The target is an acyl-CoA thioesterase from the FCB group of bacteria.

Target sequence: MLMPKDTNGHGTIFGGVILSHLDIAGAVEARKHTTHRVVTVAIDKVEFIAPVEVGDLVSYYTKTERVGNSSVTVAIDVEAERADGTGTARVTLARAVYVAVDSRGNSVSL

Starting nanobody, numbered sequentially along the chain: QVQLQESGGGLVQAGGSLRLSCAASGSIFIILLMDWDRQAPGKQRELVATISEDGDTNYADSVKGRFTISRDNAKNTVYLQMNSLKPEDTAVYYCNALFIYSASHPVLYWGQGTQVTVSS

Computed backbone of the complex, before any changes:
Amino acid sequence: MLMPKDTNGHGTIFGGVILSHLDIAGAVEARKHTTHRVVTVAIDKVEFIAPVEVGDLVSYYTKTERVGNSSVTVAIDVEAERADGTGTARVTLARAVYVAVDSRGNSVSL
Amino acid sequence: QVQLQESGGGLVQAGGSLRLSCAASGSIFIILLMDWDRQAPGKQRELVATISEDGDTNYADSVKGRFTISRDNAKNTVYLQMNSLKPEDTAVYYCNALFIYSASHPVLYWGQGTQVTVSS
Repeated sequence: MLMPKDTNGHGTIFGGVILSHLDIAGAVEARKHTTHRVVTVAIDKVEFIAPVEVGDLVSYYTKTERVGNSSVTVAIDVEAERADGTGTARVTLARAVYVAVDSRGNSVSL
Repeated sequence: QVQLQESGGGLVQAGGSLRLSCAASGSIFIILLMDWDRQAPGKQRELVATISEDGDTNYADSVKGRFTISRDNAKNTVYLQMNSLKPEDTAVYYCNALFIYSASHPVLYWGQGTQVTVSS
């Protein structure tokens, strides 16, 4: 069995999976500001500080940082509580920007 | 606590079918995303199928046309219908889900896994 942070290690979750989850979490927060569909236009400052292991309880804490005319900026703090009881690790801190769109994909006011 | 319980795994001959179920226990406000992953011995864990809150689905290329993910919101259960099974589908299949309970933040939950073995 490979170490948890190896890319081909068993039991370790690839960063792409975590990124997709935090994007969804941010969209939930952004939807608090509009009834329109939102699309992600940017995700930045993603630093993977610790790995996520299968079985971890992973929490995606979100906070609205900025509300523009058609956009919402959300801070996302990802935390993993280890299944083996050894404690909690901060996985990543990210910031994402979401834009409200109509059915044709054009930006609209929130 | 929240638990995801997989069922429906087992031994099947190549060409056969199985239906996996993943039931979530507890009070759930909303299911944002449900995935089926699998891991064969000595291989990396791979995403098999996903279903979003809106019912949109995505599949790994290796299973397209053979597997179907679906959800029953009344039962908080997600299914993976696996048809035309091949020996290379042999793996432990895991359900995982991104959930919200009440006015809280999203949390990722994991199932324990169910073994699928396809004999040649």

All structures and binding outcomes here are predictions drawn from modelled interfaces, and none has been measured.

The first variant carries Pro106Ala/Leu108Tyr in the binder's CDR3. Pro106 rests on target Ala25 and Leu108 on His21 and Val58, while their backbones hydrogen-bond to those of target Tyr60 and Val58, respectively. With the pair in place, predicted binding improves, and the variant becomes the template for further substitutions. Both backbone bonds persist and Tyr108 lies against His21, although packing on Ala25 and Val58 is lost. The pose shifts, and binder Ser104 gains hydrogen bonds to target Glu29, Lys32 and the backbone of Thr62. This extended pairing with the target strand may explain the gain, which cannot be assigned to either substitution alone.

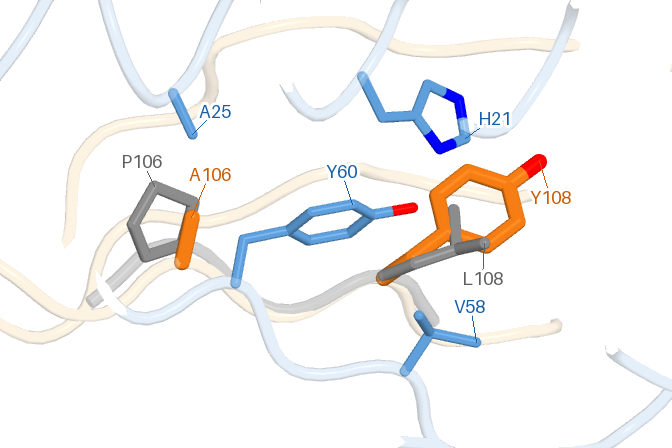
Pro106Ala/Leu108Tyr, with old side chains in gray, new ones in orange, and target His21, Ala25, Val58 and Tyr60 in blue. Here and below, any dashes link polar atoms that lie close in one sampled model; the description keeps to bonds found in a majority of the models.

Leu98Pro/Tyr109Trp alters two other CDR3 residues. Leu98 sits against target His21, Ile24 and Tyr60, and Tyr109 against Leu57. This pair sends predicted binding far below the template's. No reliable pose emerges. Proline lacks a backbone NH and could distort the base of the loop, although the bulkier tryptophan may also contribute.

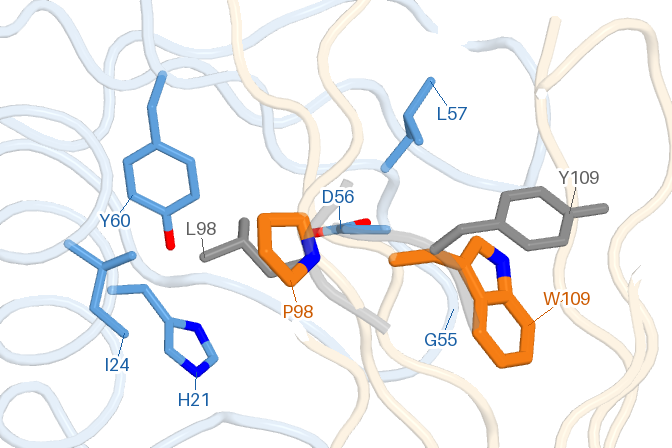
Leu98Pro/Tyr109Trp with target His21, Ile24, Leu57 and Tyr60.

Leu32Phe/Tyr108Leu enlarges a CDR1 residue that contacts target Ile24 and Val28, and restores the original leucine in place of the tyrosine on His21. If these substitutions were made, binding would probably be severely compromised. The model cannot place the binder with confidence. Leu108 is compatible with a pose in the starting design, so the difficulty may lie with Phe32 or with leucine in the altered loop.

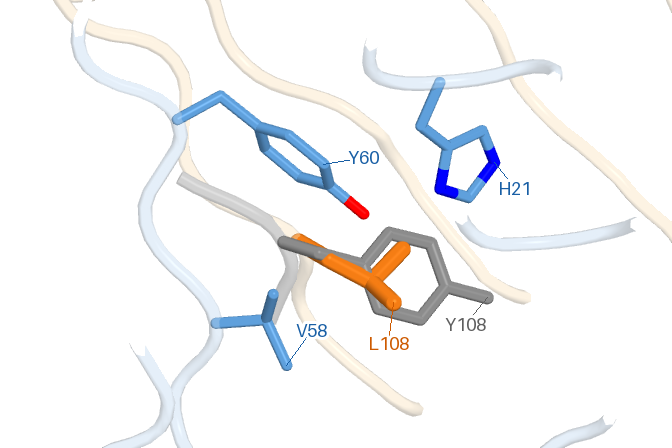
Tyr108Leu with target His21, Val58 and Tyr60.

Glu53Ala/Tyr108Ile again replaces the ring on target His21, and also removes a CDR2 carboxylate that only grazes target Arg31 in the template. The computed verdict is strongly detrimental. No dependable complex is obtained. Because the Glu53 contact is marginal, suspicion falls more on the β-branched isoleucine, though neither change is tested alone.

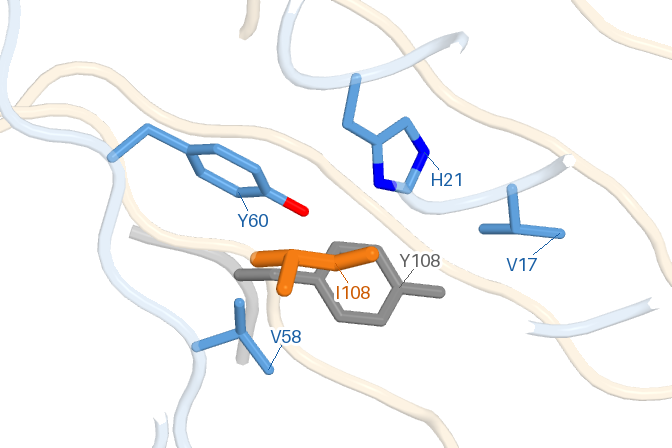
Tyr108Ile with target Val17, His21, Val58 and Tyr60.

In Asn58Tyr/His105Glu, the outgoing CDR2 asparagine touches target Met1, and the CDR3 histidine hydrogen-bonds to Ser59 while lying over Ser59 and Tyr61. With these substitutions, predicted binding falls. Tyr58 of the binder contacts target Met3, and Glu105 retains only Tyr61. Losing Ser59 and putting a charge against an aromatic surface are plausible costs, but the tyrosine's share is unknown.

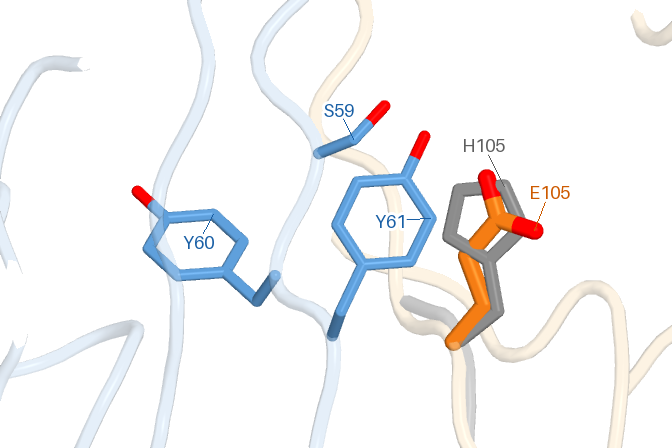
His105Glu with target Ser59, Tyr60 and Tyr61.

Leu32Phe/Ser104Gly changes the leucine on target Ile24 and Val28, together with the CDR3 serine that bonds to Glu29, Lys32 and Thr62. Introducing both is expected to loosen binding. Phe32 finds no lasting contact, and Gly104 keeps only the backbone bonds to Thr62. Binder His105 also loses its hydrogen bond to target Ser59, while Ala106 gains contact with Tyr60. Either the lost nonpolar packing or the missing hydroxyl could account for the decline.

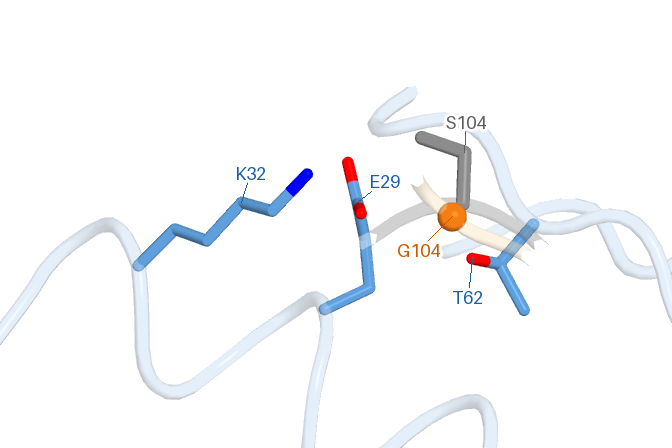
Ser104Gly with target Glu29, Lys32 and Thr62.

Tyr108Asn exchanges the ring on target His21 for a small amide. Predicted binding suffers. Asn108 keeps the backbone bond to target Val58 but contacts Tyr60 instead of His21, and the pose shifts. Binder Trp110, in the framework, loses its packing on target Val54 and Gly55 and its hydrogen bond to the Asp56 backbone. New contacts from binder Tyr94 to Val54 and Ala106 to Tyr60 apparently do not compensate. The ring at 108 may therefore help seat its neighbours as well as covering His21.

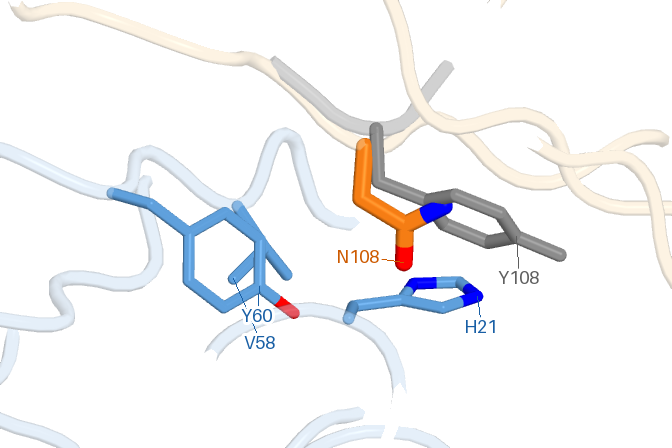
Tyr108Asn with target His21, Val58 and Tyr60.

Tyr108Ile/Tyr109His replaces the adjacent tyrosines that lie on target His21 and Leu57. Modelled binding drops far below the template's. No credible pose is found. Both variants containing Ile108 behave this way, consistent with a preference for tyrosine there, although the more polar His109 may also be a poor partner for Leu57.

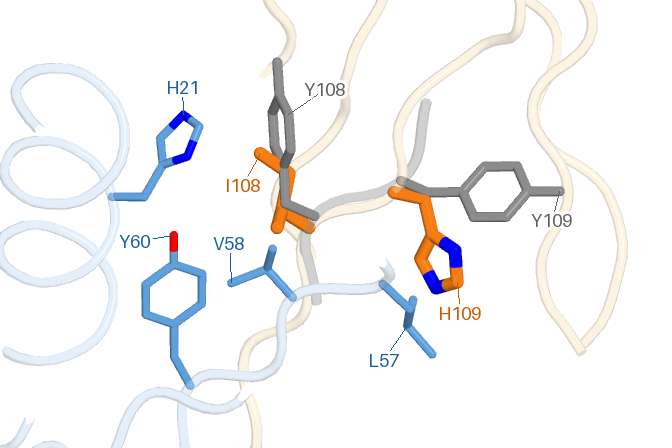
Tyr108Ile/Tyr109His with target His21, Leu57, Val58 and Tyr60.

Ser104Glu puts a carboxylate where the serine hydroxyl bonds to both target Glu29 and Lys32. This substitution would probably compromise binding. Glu104 forms a salt bridge with Lys32, packs against Thr62 and preserves the backbone bonds, but it also comes close to the negative charge of Glu29. Binder Arg45 loses contact with target Val54. A neutral hydroxyl can serve both members of an acid–base pair, whereas repulsion from Glu29 likely outweighs the new salt bridge.

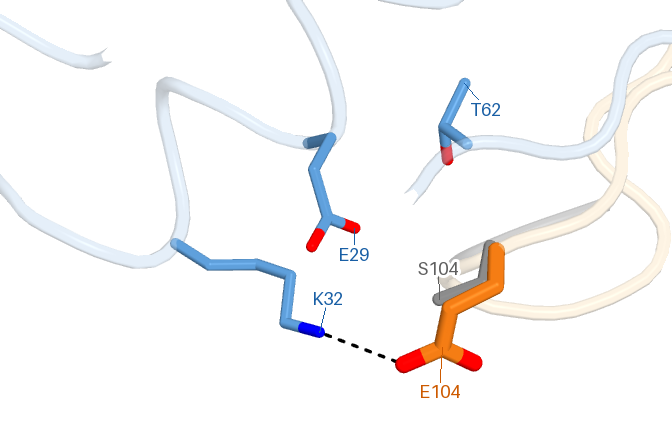
Ser104Glu with target Glu29, Lys32 and Thr62.

His105Leu/Val107Arg changes two CDR3 residues along the target strand. His105 covers target Ser59 and Tyr61 and hydrogen-bonds to Ser59, and Val107 touches Leu57. The predicted effect is beneficial, and this variant becomes the template. Leu105 keeps both packing contacts, while Arg107 stretches across Leu57 and Ser59 and takes over the hydrogen bond to Ser59. The pair seems to divide the work well, with a nonpolar side chain on Tyr61 and a long one offering both an aliphatic stem and a polar tip. Their separate contributions are unresolved.

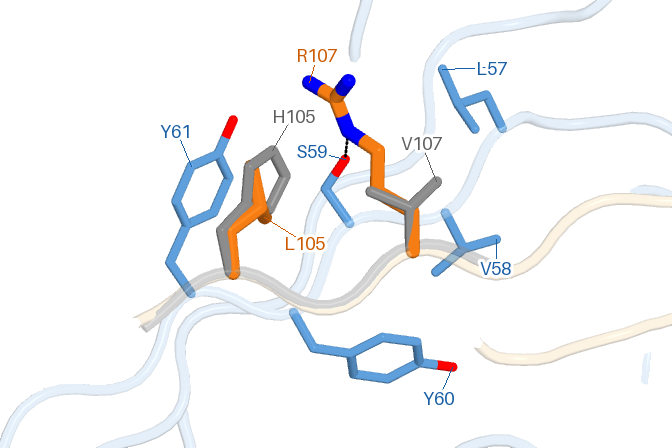
His105Leu/Val107Arg with target Leu57, Val58, Ser59, Tyr60 and Tyr61.

Ser104Trp/Arg107Ser enlarges the residue bonded to target Glu29, Lys32 and Thr62, and shortens the one spanning Leu57 and Ser59. With both in place, computed binding falls sharply. Trp104 holds only the bond to the Thr62 backbone. Ser107 still hydrogen-bonds to Ser59 but provides none of the arginine's packing. That bond alone is evidently not enough when both the packing and the hydroxyl at 104 are gone.

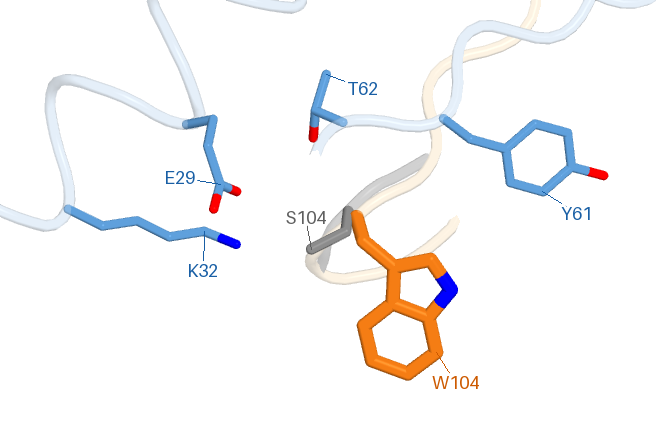
Ser104Trp with target Glu29, Lys32, Tyr61 and Thr62.

Leu105Phe makes the residue over target Ser59 and Tyr61 aromatic. Looser binding is predicted. Phe105 contacts Tyr61 but not Ser59. Nearby, binder Ala103 trades its backbone hydrogen bond to target Lys32 for one to Thr62, and packs on Lys32 instead. The rigid ring probably fits this stretch less well than leucine, and, like Glu105, it leaves Ser59 without a contact from this position.

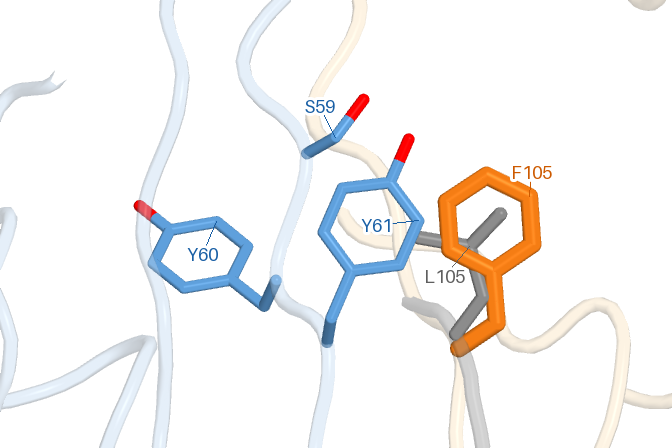
Leu105Phe with target Ser59, Tyr60 and Tyr61.

Ile30Arg alters a CDR1 residue that has no persistent contact with the target. Predicted binding improves, and the variant becomes the template. Arg30 only brushes target Val28, so the contacts do not explain the gain. An effect on loop conformation or longer-range electrostatics is possible.

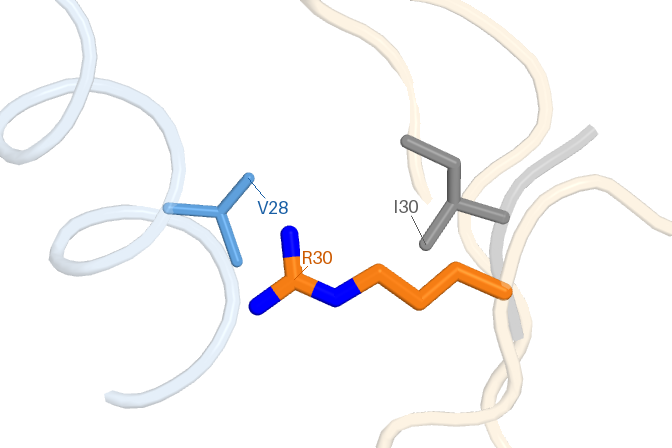
Ile30Arg with target Val28.

Asn58Asp/Leu98Phe changes a CDR2 residue that has no stable contact in this template, along with the leucine on target His21, Ile24 and Tyr60. Modelled binding is about level with the template's, and the pair is not retained. Phe98 meets the same residues as leucine, Asp58 touches target Leu2, and binder Ser104 loses its hydrogen bond to Glu29. The site around position 98 appears to accept a larger hydrophobic group without an evident benefit.

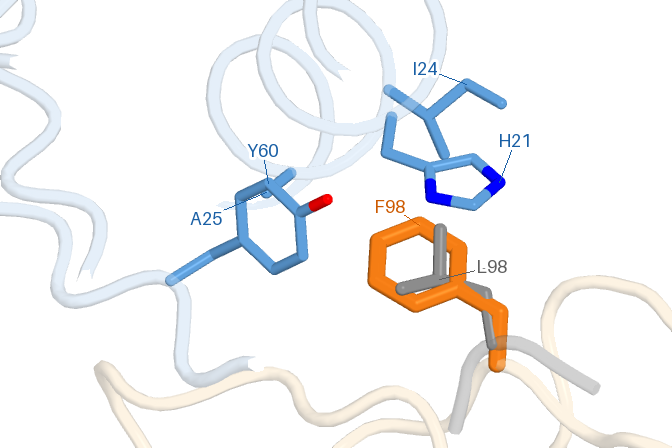
Leu98Phe with target His21, Ile24, Ala25 and Tyr60.

Leu32Tyr places a phenol where leucine meets target Ile24 and Val28. This would probably weaken binding. Tyr32 keeps Ile24 but loses Val28, while binder Ala103 gains a backbone bond to target Glu29 and Ala106 contacts Tyr60. Together with the Phe32 variants, this suggests that a branched aliphatic side chain fits the helix surface better than a flat ring.

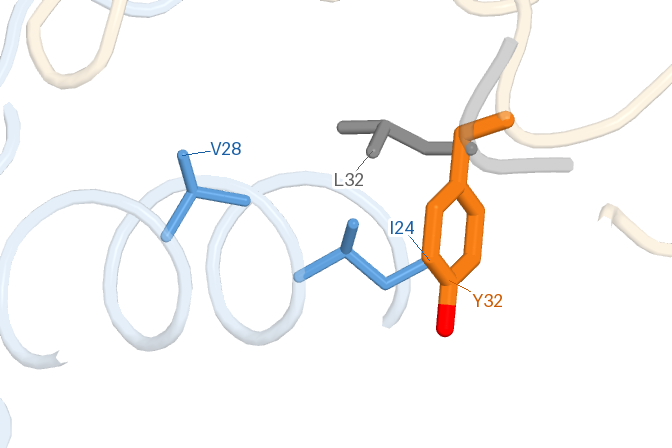
Leu32Tyr with target Ile24 and Val28.

Leu98Phe/Tyr109Leu adds a ring at the position facing target His21, Ile24 and Tyr60, and removes the one on Leu57. The computed effect is inconsequential, and the template stands. Both new residues keep their predecessors' partners. Nonpolar contact seems to matter more than aromaticity at these positions, although opposing effects could cancel.

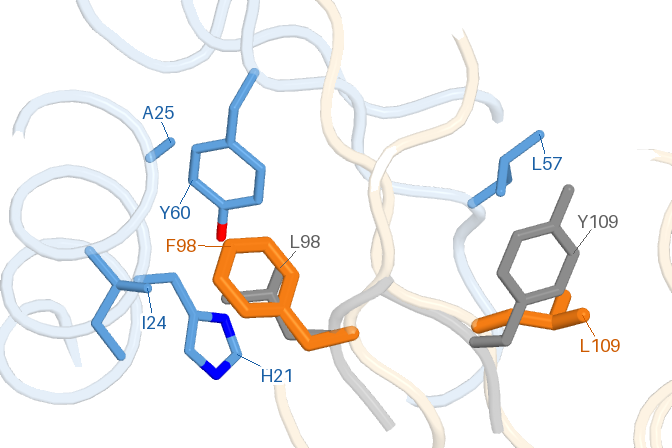
Leu98Phe/Tyr109Leu with target His21, Ile24, Ala25, Leu57 and Tyr60.

Asn58Asp/Ala103Pro combines a change at the unengaged CDR2 asparagine with one at the CDR3 alanine whose backbone hydrogen-bonds to target Lys32. Predicted binding stays level, and the template is kept. Asp58 makes no regular contact, and Pro103 preserves the bond to Lys32, presumably through the carbonyl oxygen that proline retains.

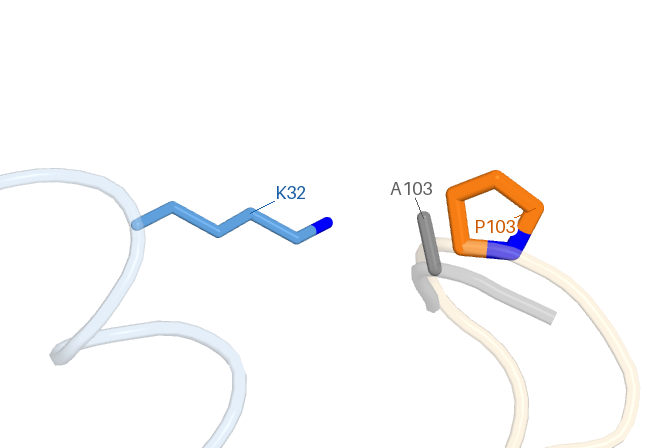
Ala103Pro with target Lys32.

Asn58Asp/Tyr109Leu pairs the same CDR2 change with replacement of the tyrosine on target Leu57. Binding is expected to hold steady, so neither is carried forward. Asp58 now packs against target Met1 and Leu2 and hydrogen-bonds to their backbone, while Leu109 only skims Leu57. The aspartate's contacts differ from variant to variant with no clear gain, suggesting that the target's N terminus is an unreliable anchor.

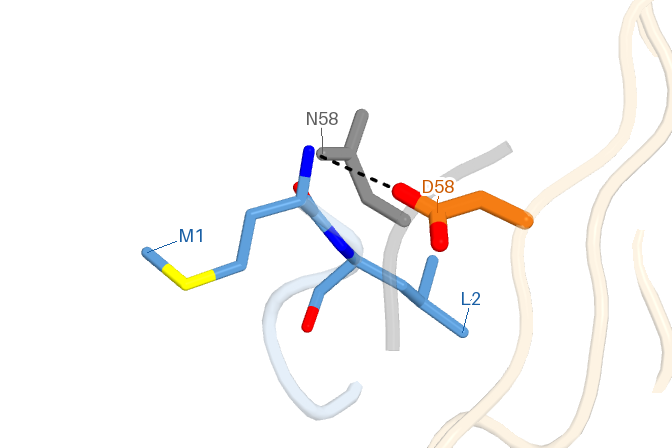
Asn58Asp with target Met1 and Leu2.

Ala103Pro alone constrains the residue whose backbone bonds to target Lys32. Predicted binding is essentially unaffected, and the template remains. Pro103 packs against Lys32 and makes a backbone hydrogen bond to target Thr62 instead. This part of the loop appears to tolerate proline in either arrangement.

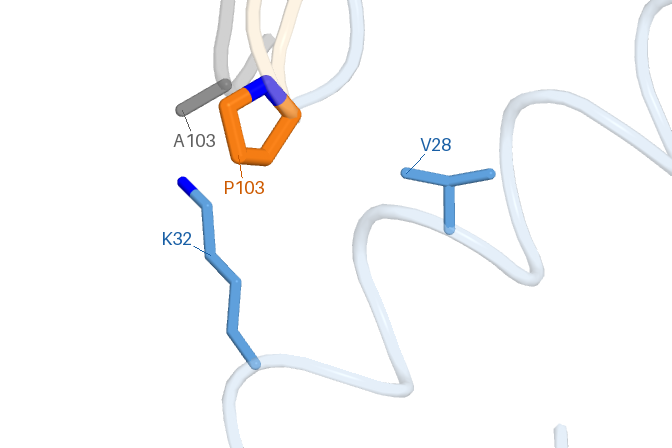
Ala103Pro with target Val28 and Lys32.

The best design overall carries Ile30Arg/His105Leu/Pro106Ala/Val107Arg/Leu108Tyr. It is predicted to bind far better than the starting nanobody, with moderate confidence in the modelled interface.

Final sequence: QVQLQESGGGLVQAGGSLRLSCAASGSIFRILLMDWDRQAPGKQRELVATISEDGDTNYADSVKGRFTISRDNAKNTVYLQMNSLKPEDTAVYYCNALFIYSASLARYYWGQGTQVTVSS

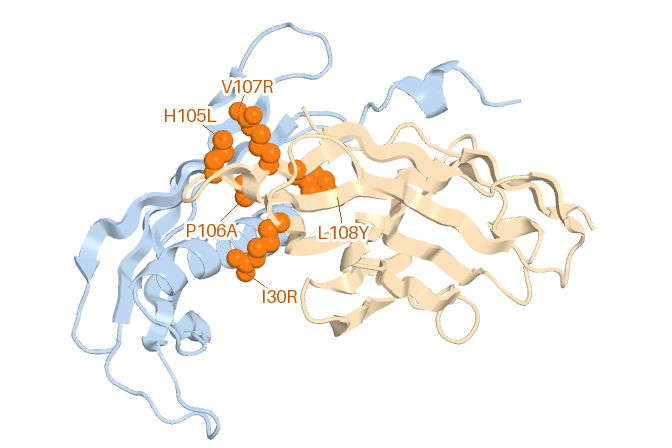
The final complex, with the target in pale blue, the binder in pale orange and the substituted side chains as orange spheres.

The predictions favor a CDR3 that pairs with the target's strand, with the backbones of binder residues 104, 106 and 108 bonded to target Thr62, Tyr60 and Val58. Along this segment they favor a small neutral hydroxyl at 104 for target Glu29 and Lys32, and tyrosine at 108 against His21, adopted together with Ala106. Leucine at 105 over target Ser59 and Tyr61 works in combination with a long arginine at 107 across Leu57 and Ser59. Binder Trp110 holds the adjoining target loops at Ile13 and Val54 to Asp56.

On the target helix, the models favor nonpolar packing, with binder Leu32 on Ile24 and Val28, Ile100 on Val28, and leucine or phenylalanine at 98 against His21, Ile24 and the strand's Tyr60. Arginine at binder position 30 helps for reasons the contacts leave open. There is latitude for aspartate at 58, proline at 103 and leucine at 109.

Single substitutions argue against tyrosine at binder position 32, glutamate at 104, phenylalanine at 105 and asparagine at 108. Phe32, Pro98, Gly104, Trp104, Glu105, Ser107 and Ile108 appear only in pairs predicted to weaken binding, so they are best avoided, though the case against each is less certain.